A histidine, set between a methionine and a cysteine in a loop, marked the site on the target, a DUF2769 domain-containing protein from a Candidatus Lokiarchaeota archaeon. The binder was an antibody Fv. All structures were predicted, and effects on binding were computed from them rather than measured.

Target sequence: MMKPMKNMGGMKPPADWPKAVTLKCQKCGATQAAPMHCGKPMAVRKVDGKDMLTCWMGPGCGKAEIPLHHDLPMRAA

Starting design: VH: QVQLQESGAELMKPGASVKLSCKTSGYTFTNYYMEWLKQRPGHGLEWVGEILAGYRLIKYNEKFKGRATFTADTSSNMAYMQLSSLTTEDSAIYYCARIGIDREIPMDYWGQGTSVTVSS VL: DIVMTQSPSSLSVSAGEKVTLSCKSSQSLLNDDNGTNLLAWYQQKPGQAPKLLIYGASTRYSGVPDRFTGSGSGTDFTLTISSVQAEDLAVYYCQNYFIPPYTFGAGTKLELK

In silico complex, binder last:
Amino acid sequence: MMKPMKNMGGMKPPADWPKAVTLKCQKCGATQAAPMHCGKPMAVRKVDGKDMLTCWMGPGCGKAEIPLHHDLPMRAA
Amino acid sequence: QVQLQESGAELMKPGASVKLSCKTSGYTFTNYYMEWLKQRPGHGLEWVGEILAGYRLIKYNEKFKGRATFTADTSSNMAYMQLSSLTTEDSAIYYCARIGIDREIPMDYWGQGTSVTVSS
Amino acid sequence: DIVMTQSPSSLSVSAGEKVTLSCKSSQSLLNDDNGTNLLAWYQQKPGQAPKLLIYGASTRYSGVPDRFTGSGSGTDFTLTISSVQAEDLAVYYCQNYFIPPYTFGAGTKLELK
Repeated sequence: MMKPMKNMGGMKPPADWPKAVTLKCQKCGATQAAPMHCGKPMAVRKVDGKDMLTCWMGPGCGKAEIPLHHDLPMRAA
Repeated sequence: QVQLQESGAELMKPGASVKLSCKTSGYTFTNYYMEWLKQRPGHGLEWVGEILAGYRLIKYNEKFKGRATFTADTSSNMAYMQLSSLTTEDSAIYYCARIGIDREIPMDYWGQGTSVTVSS
Repeated sequence: DIVMTQSPSSLSVSAGEKVTLSCKSSQSLLNDDNGTNLLAWYQQKPGQAPKLLIYGASTRYSGVPDRFTGSGSGTDFTLTISSVQAEDLAVYYCQNYFIPPYTFGAGTKLELK
């Protein structure tokens, strides 16, 4: 089955897509929830070799920079 | 007190660009999406798109892609929408509104609206 | 795009009457991760911005009178006003806030006789 270029409607999330994503400061341990996008939390994935928060429908649907806390990128816990 | 204060009315000519502002106070700006809505008389409400400034996350309604541009200034708690290549169909009231990053409660606070009139 | 269809388009009633407004979505608004329907109802009075009434299909926003009740799931949703008051004159909109674009219904205009 050929993959459509742009139509993301009716896609099913990957089976391993997390139900919740928590970002944690590498220095102090403070936490915050990742943004919700298209009904699921955004999760950290590689986009052009860079770690980014990504919508489950793909980076074309939504991608975001991982915020800094104490001058370090937060990490998914 | 949560407040969203929009810029004043705009009178524009076709083909021009307009930049609308939304000044916020009373909440943590970077924890909320800023939503932009268009309302023409008789046509209801239309979602233009959104920006989550703290994450540089932007989504446009495809109907406005290439013409709408969202920016934000987190130091002044200001959100902006620029709309280019204006036509008379862009005459409307434009609202800003917020939604939290968890999207549990939708648009609970709105600006008062900015009237844009495009005429020859 | 998820199409939101509201009915009726307008309604004229006497104060104290019960009214029921319908909203149907072309796709399910149920988030199966948590069982929440991402459907909102807004009230817009003349010359004002919309105000949030109901979110999650059935949860009243803070300060909303309990005469307003949201119900339904999936694709079929209802807003009920158990005893209409004079101040309820407005247009009522439903909205998809699940999957972008976040579309609105065309609205139901409530008028008092």

Residues were numbered sequentially along each chain, not by an antibody scheme. In the starting model, heavy-chain CDR-H2 lay against target P35, L53, P67 and their neighbors, CDR-H1 and CDR-H3 met target M36, and the light chain reached target C38 to K40. Each variant was built from, and compared with, the best design up to that point, called the working design.

The heavy-chain Y55F variant brought no predicted gain or loss. In CDR-H2, Y55 had hydrogen-bonded to target Q32, packed on P35, L53 and P67, and formed a backbone-to-backbone hydrogen bond with E65. Phenylalanine replaced the bond to Q32 with packing and kept the rest, suggesting that the hydroxyl was dispensable. The change was not retained.

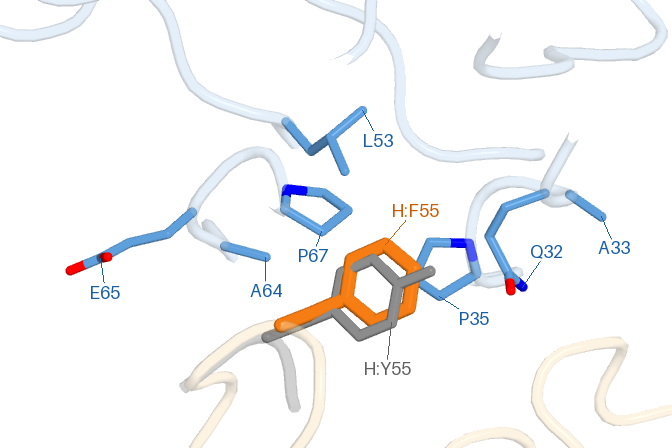
Heavy-chain Y55F near target Q32, P35, L53 and P67, with the old side chain gray, the new one orange and target residues blue. The close-ups each come from a single predicted structure, whose polar contacts are dashed; the discussion ignores those that don't recur across predictions.

With light-chain P100L in CDR-L3, predicted binding came out about equal to that of the working design. Leucine rested on target C38 as proline had. Heavy-chain R103 gained a hydrogen bond to the target M36 backbone without evident benefit, and proline stayed.

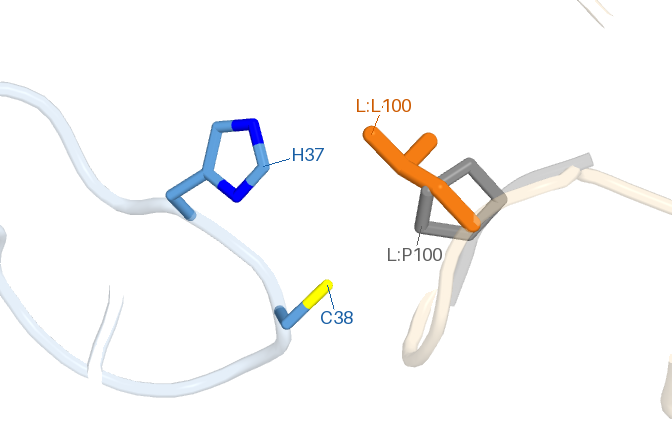
Light-chain P100L beside target H37 and C38.

In the heavy-chain Y55Q variant, the modelled hold on the target was weaker. The complex could not be placed reliably, so the new contacts were unknown. Polar, flexible glutamine was probably a poor substitute for a ring against the nonpolar target residues P35, L53 and P67.

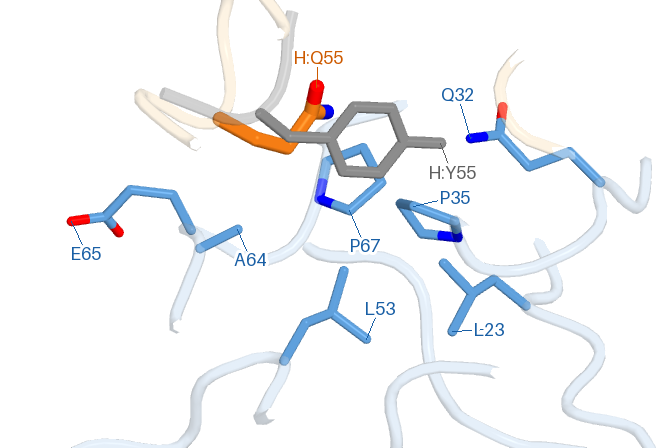
Heavy-chain Y55Q with target Q32, P35, L53 and P67.

Predicted affinity following heavy-chain Y55L was maintained. Leucine kept target P35 and P67 and reached A64, but lost Q32, L53 and the backbone bond with E65. Heavy-chain K59 also lost its bond to the target C61 backbone. Nonpolar packing apparently sufficed in this background, though the change was not adopted.

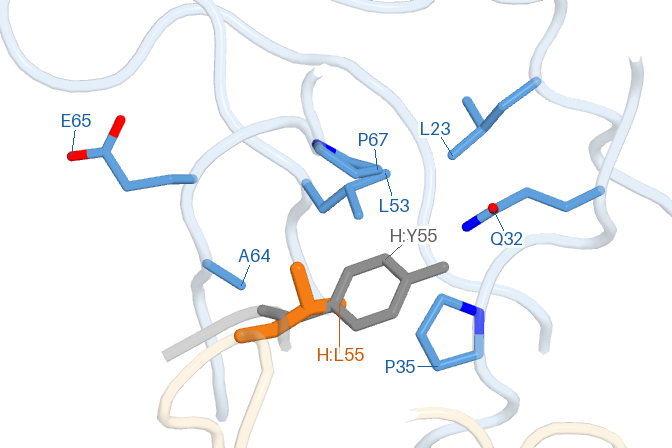
Heavy-chain Y55L among target P35, L53, A64 and P67.

The sequence containing heavy-chain Y55V+R103Y was predicted to bind more loosely, and its model gave no dependable arrangement. Valine may have been too short for the patch that Y55 covered, or tyrosine may have fitted poorly where R103, in CDR-H3, had lain on target M36. The two effects could not be separated.

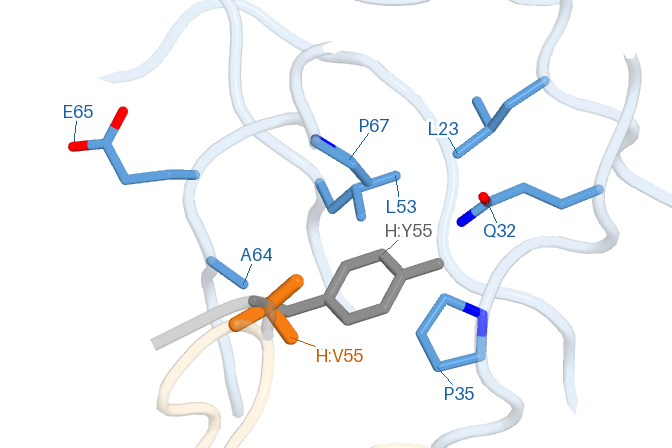
Heavy-chain Y55V, one of the paired changes, near target P35, L53 and P67.

Carrying heavy-chain L57F, the binder formed a stronger predicted interaction and became the working design. This CDR-H2 position packed on target H37, M42, G62 and A64 both before and after. The broader ring plausibly filled the space better, since glycine and alanine leave room for a large partner. Elsewhere, heavy-chain R103 bonded to the target M36 backbone and light-chain N31 packed on target G39, while light-chain D33 stopped packing on target K40.

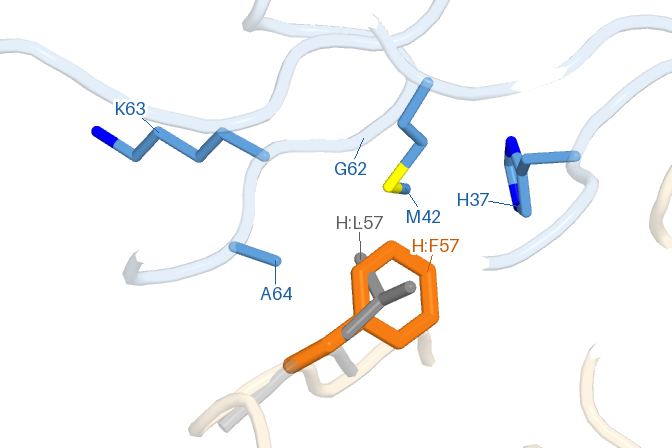
Heavy-chain L57F against target H37, M42, G62 and A64.

The heavy-chain Y55R variant was predicted to bind far worse and was dropped. No trustworthy binding geometry emerged. Arginine would have brought a charge to the nonpolar surface of target P35, L53 and P67, a likely mismatch despite the nearby acidic E65.

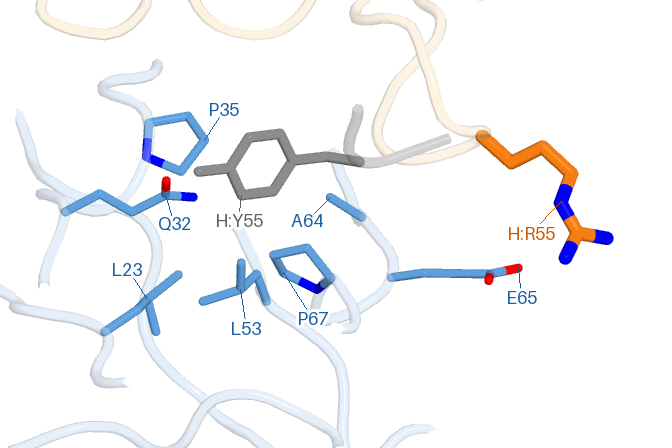
Heavy-chain Y55R laid onto the earlier design's pose, near target P35, L53, E65 and P67.

With light-chain I99W in CDR-L3, computed binding came out about level. Isoleucine had touched target M8 and C38, and tryptophan extended this to W56 and M57. The contacts did not explain why the wider coverage brought no advantage, and isoleucine was kept.

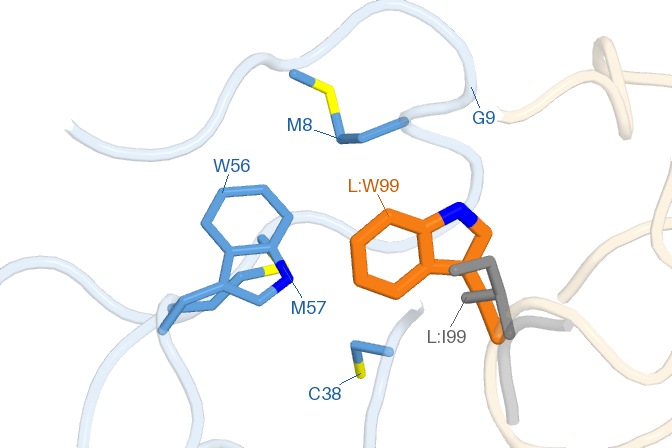
Light-chain I99W with target M8, C38, W56 and M57.

In the heavy-chain Y55F variant, now made alongside F57, the predicted hold was stronger, and the change was carried forward. As before, phenylalanine traded the hydrogen bond to target Q32 for packing and preserved the contacts with P35, L53, P67 and E65. This time heavy-chain Y33 also packed on target P35. Because the same change had been neutral beside L57, its benefit seemed to depend on the neighboring ring.

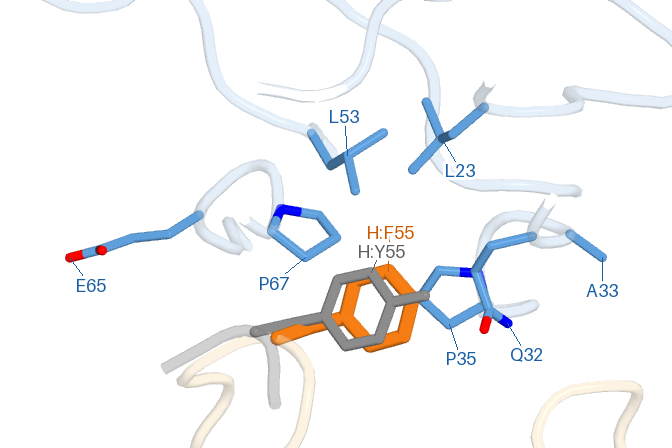
Heavy-chain Y55F beside target Q32, P35, L53 and P67.

Modelled affinity following light-chain Q27H in CDR-L1 was maintained. Glutamine had packed on target M8, whereas histidine only grazed M5. Contact with this N-terminal stretch appeared to matter little, and the working design stood.

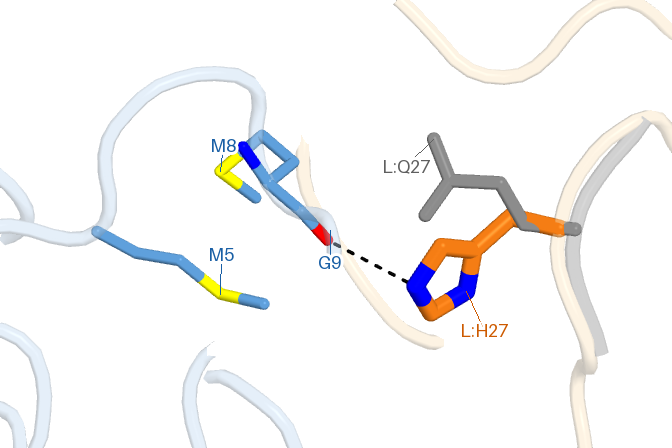
Light-chain Q27H near target M5 and M8.

The sequence containing heavy-chain A53S+R103L was predicted to bind more tightly and became the working design. Position 53, in CDR-H2, made no persistent target contact with either residue. At position 103, leucine gave up arginine's hydrogen bond to the target M36 backbone but packed on both M36 and H37. Heavy-chain N31 gained a hydrogen bond to target Q32, and heavy-chain Y33 lost its packing on P35. Leucine suited the methionine chemically, but an indirect effect of serine remained possible, so neither change could be credited alone.

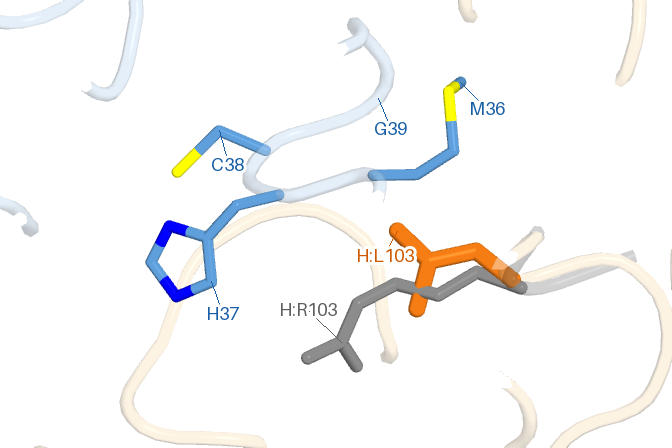
Heavy-chain R103L, one of the paired changes, beside target M36 and H37.

Carrying heavy-chain Y33K, the binder formed a much weaker predicted interaction. In CDR-H1, Y33 had hydrogen-bonded to the target M36 backbone and packed on H37, while lysine scarcely reached M36. The contacts of heavy-chain N31 with target Q32 and heavy-chain L103 with target H37 also disappeared. A rigid ring with a well-placed hydroxyl probably anchored this loop in a way that flexible, charged lysine could not.

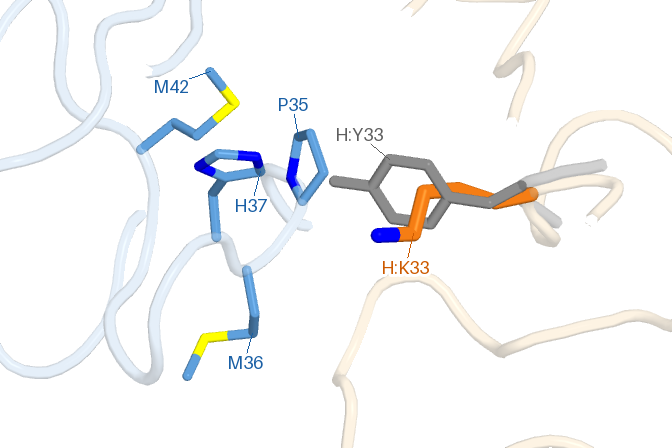
Heavy-chain Y33K near target M36 and H37.

The light-chain D33H variant showed neither gain nor loss in predicted binding and was set aside. This CDR-L1 aspartate had formed salt bridges with target K19 and K40, whereas histidine packed on K19 and P41. The heavy-chain N31 bond to target Q32 and L103 packing on target H37 were lost too. The salt bridges thus appeared replaceable, perhaps because lysine charges at a protein surface are well solvated anyway.

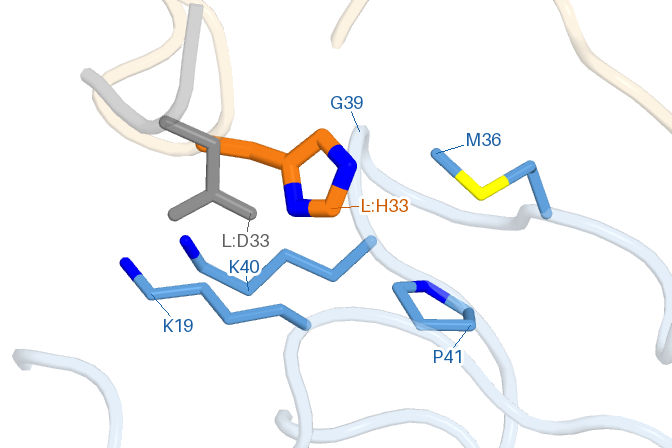
Light-chain D33H with target K19, K40 and P41.

With heavy-chain F55L, predicted binding came out weaker. Leucine kept the backbone bond with target E65 and the packing on P67, but lost Q32, P35 and L53. New contacts of heavy-chain K59 with target G60 and C61, and of light-chain P100 with target C38, did not compensate. Leucine had matched tyrosine in the starting design, but here it apparently covered too little of the patch to replace phenylalanine.

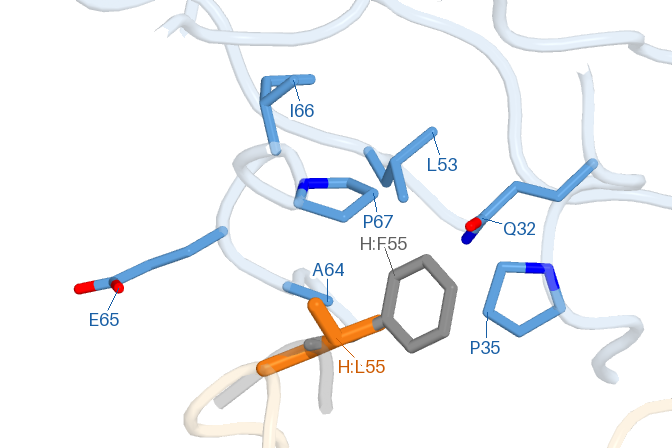
Heavy-chain F55L among target Q32, P35, L53, E65 and P67.

In the heavy-chain R56K variant, the computed hold was unchanged. Both residues, at this CDR-H2 position, packed on target E65 and formed a salt bridge with it. Either long, positive side chain seemed adequate, and arginine was kept.

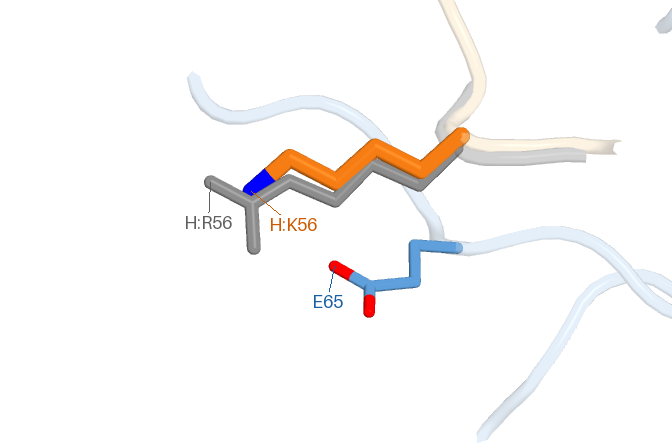
Heavy-chain R56K beside target E65.

Predicted affinity following heavy-chain Y33L + light-chain I99S decreased sharply, and the docking was uncertain. Leucine could not supply the tyrosine's hydrogen bond to the target M36 backbone, and serine removed nonpolar bulk that had rested on target C38. The result echoed heavy-chain Y33K, although either change could have been responsible.

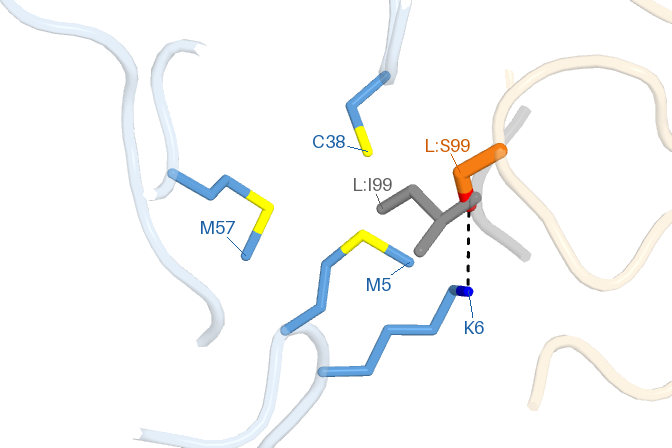
Light-chain I99S, one of the paired changes, near target C38 and M57.

The sequence containing heavy-chain L103Y + light-chain D33K was predicted to bind far more loosely, without a credible model of the complex. Lysine would have faced like charges on target K19 and K40, and tyrosine may have crowded target M36 and H37, where leucine had packed. Both variants with heavy-chain Y103 fared poorly, but each carried a second change, so the cause remained open.

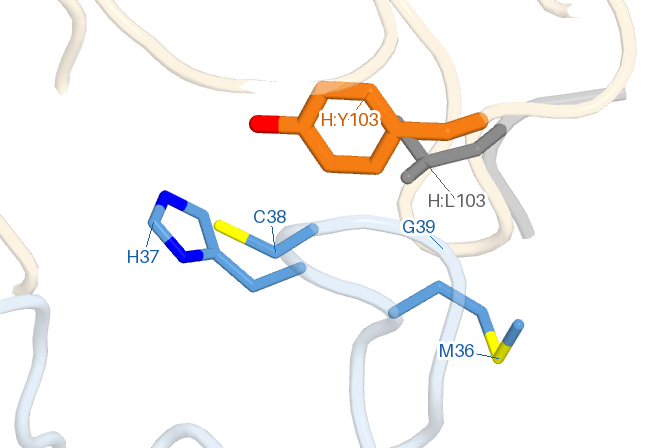
Heavy-chain L103Y, one of the paired changes, laid onto the earlier design's pose near target M36 and H37.

The best design overall carried heavy-chain A53S+Y55F+L57F+R103L with the original light chain. It was predicted to bind far better than the starting design, and its interface was modelled with confidence.

Final design: VH: QVQLQESGAELMKPGASVKLSCKTSGYTFTNYYMEWLKQRPGHGLEWVGEILSGFRFIKYNEKFKGRATFTADTSSNMAYMQLSSLTTEDSAIYYCARIGIDLEIPMDYWGQGTSVTVSS VL: DIVMTQSPSSLSVSAGEKVTLSCKSSQSLLNDDNGTNLLAWYQQKPGQAPKLLIYGASTRYSGVPDRFTGSGSGTDFTLTISSVQAEDLAVYYCQNYFIPPYTFGAGTKLELK

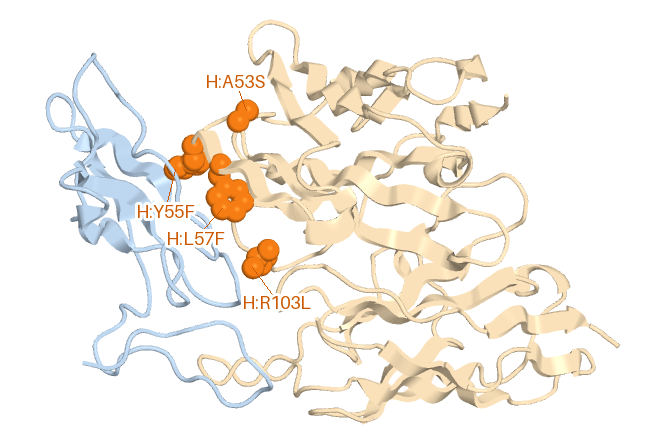
The final complex, with the target pale blue, the binder pale orange and side chains that differ from the start shown as orange spheres.

The predictions favored aromatic packing from CDR-H2: phenylalanine at heavy-chain 55 over target P35, L53 and P67, and at heavy-chain 57 against target H37, M42, G62 and A64. On the target's M36–H37 loop, they favored tyrosine at heavy-chain 33 and leucine at heavy-chain 103, the latter supported only together with heavy-chain S53. Heavy-chain I101 also bonded to this loop's backbone but was never varied. Opposite target E65, either arginine or lysine served at heavy-chain 56. Light-chain positions 27, 33, 99 and 100 each tolerated a substitution without predicted gain.

The predictions disfavored glutamine or arginine at heavy-chain 55, leucine there in the improved background, and lysine at heavy-chain 33. Paired changes cast less certain doubt on heavy-chain V55, L33 and Y103, on light-chain S99, and on a positive charge at light-chain 33 facing the target's lysines.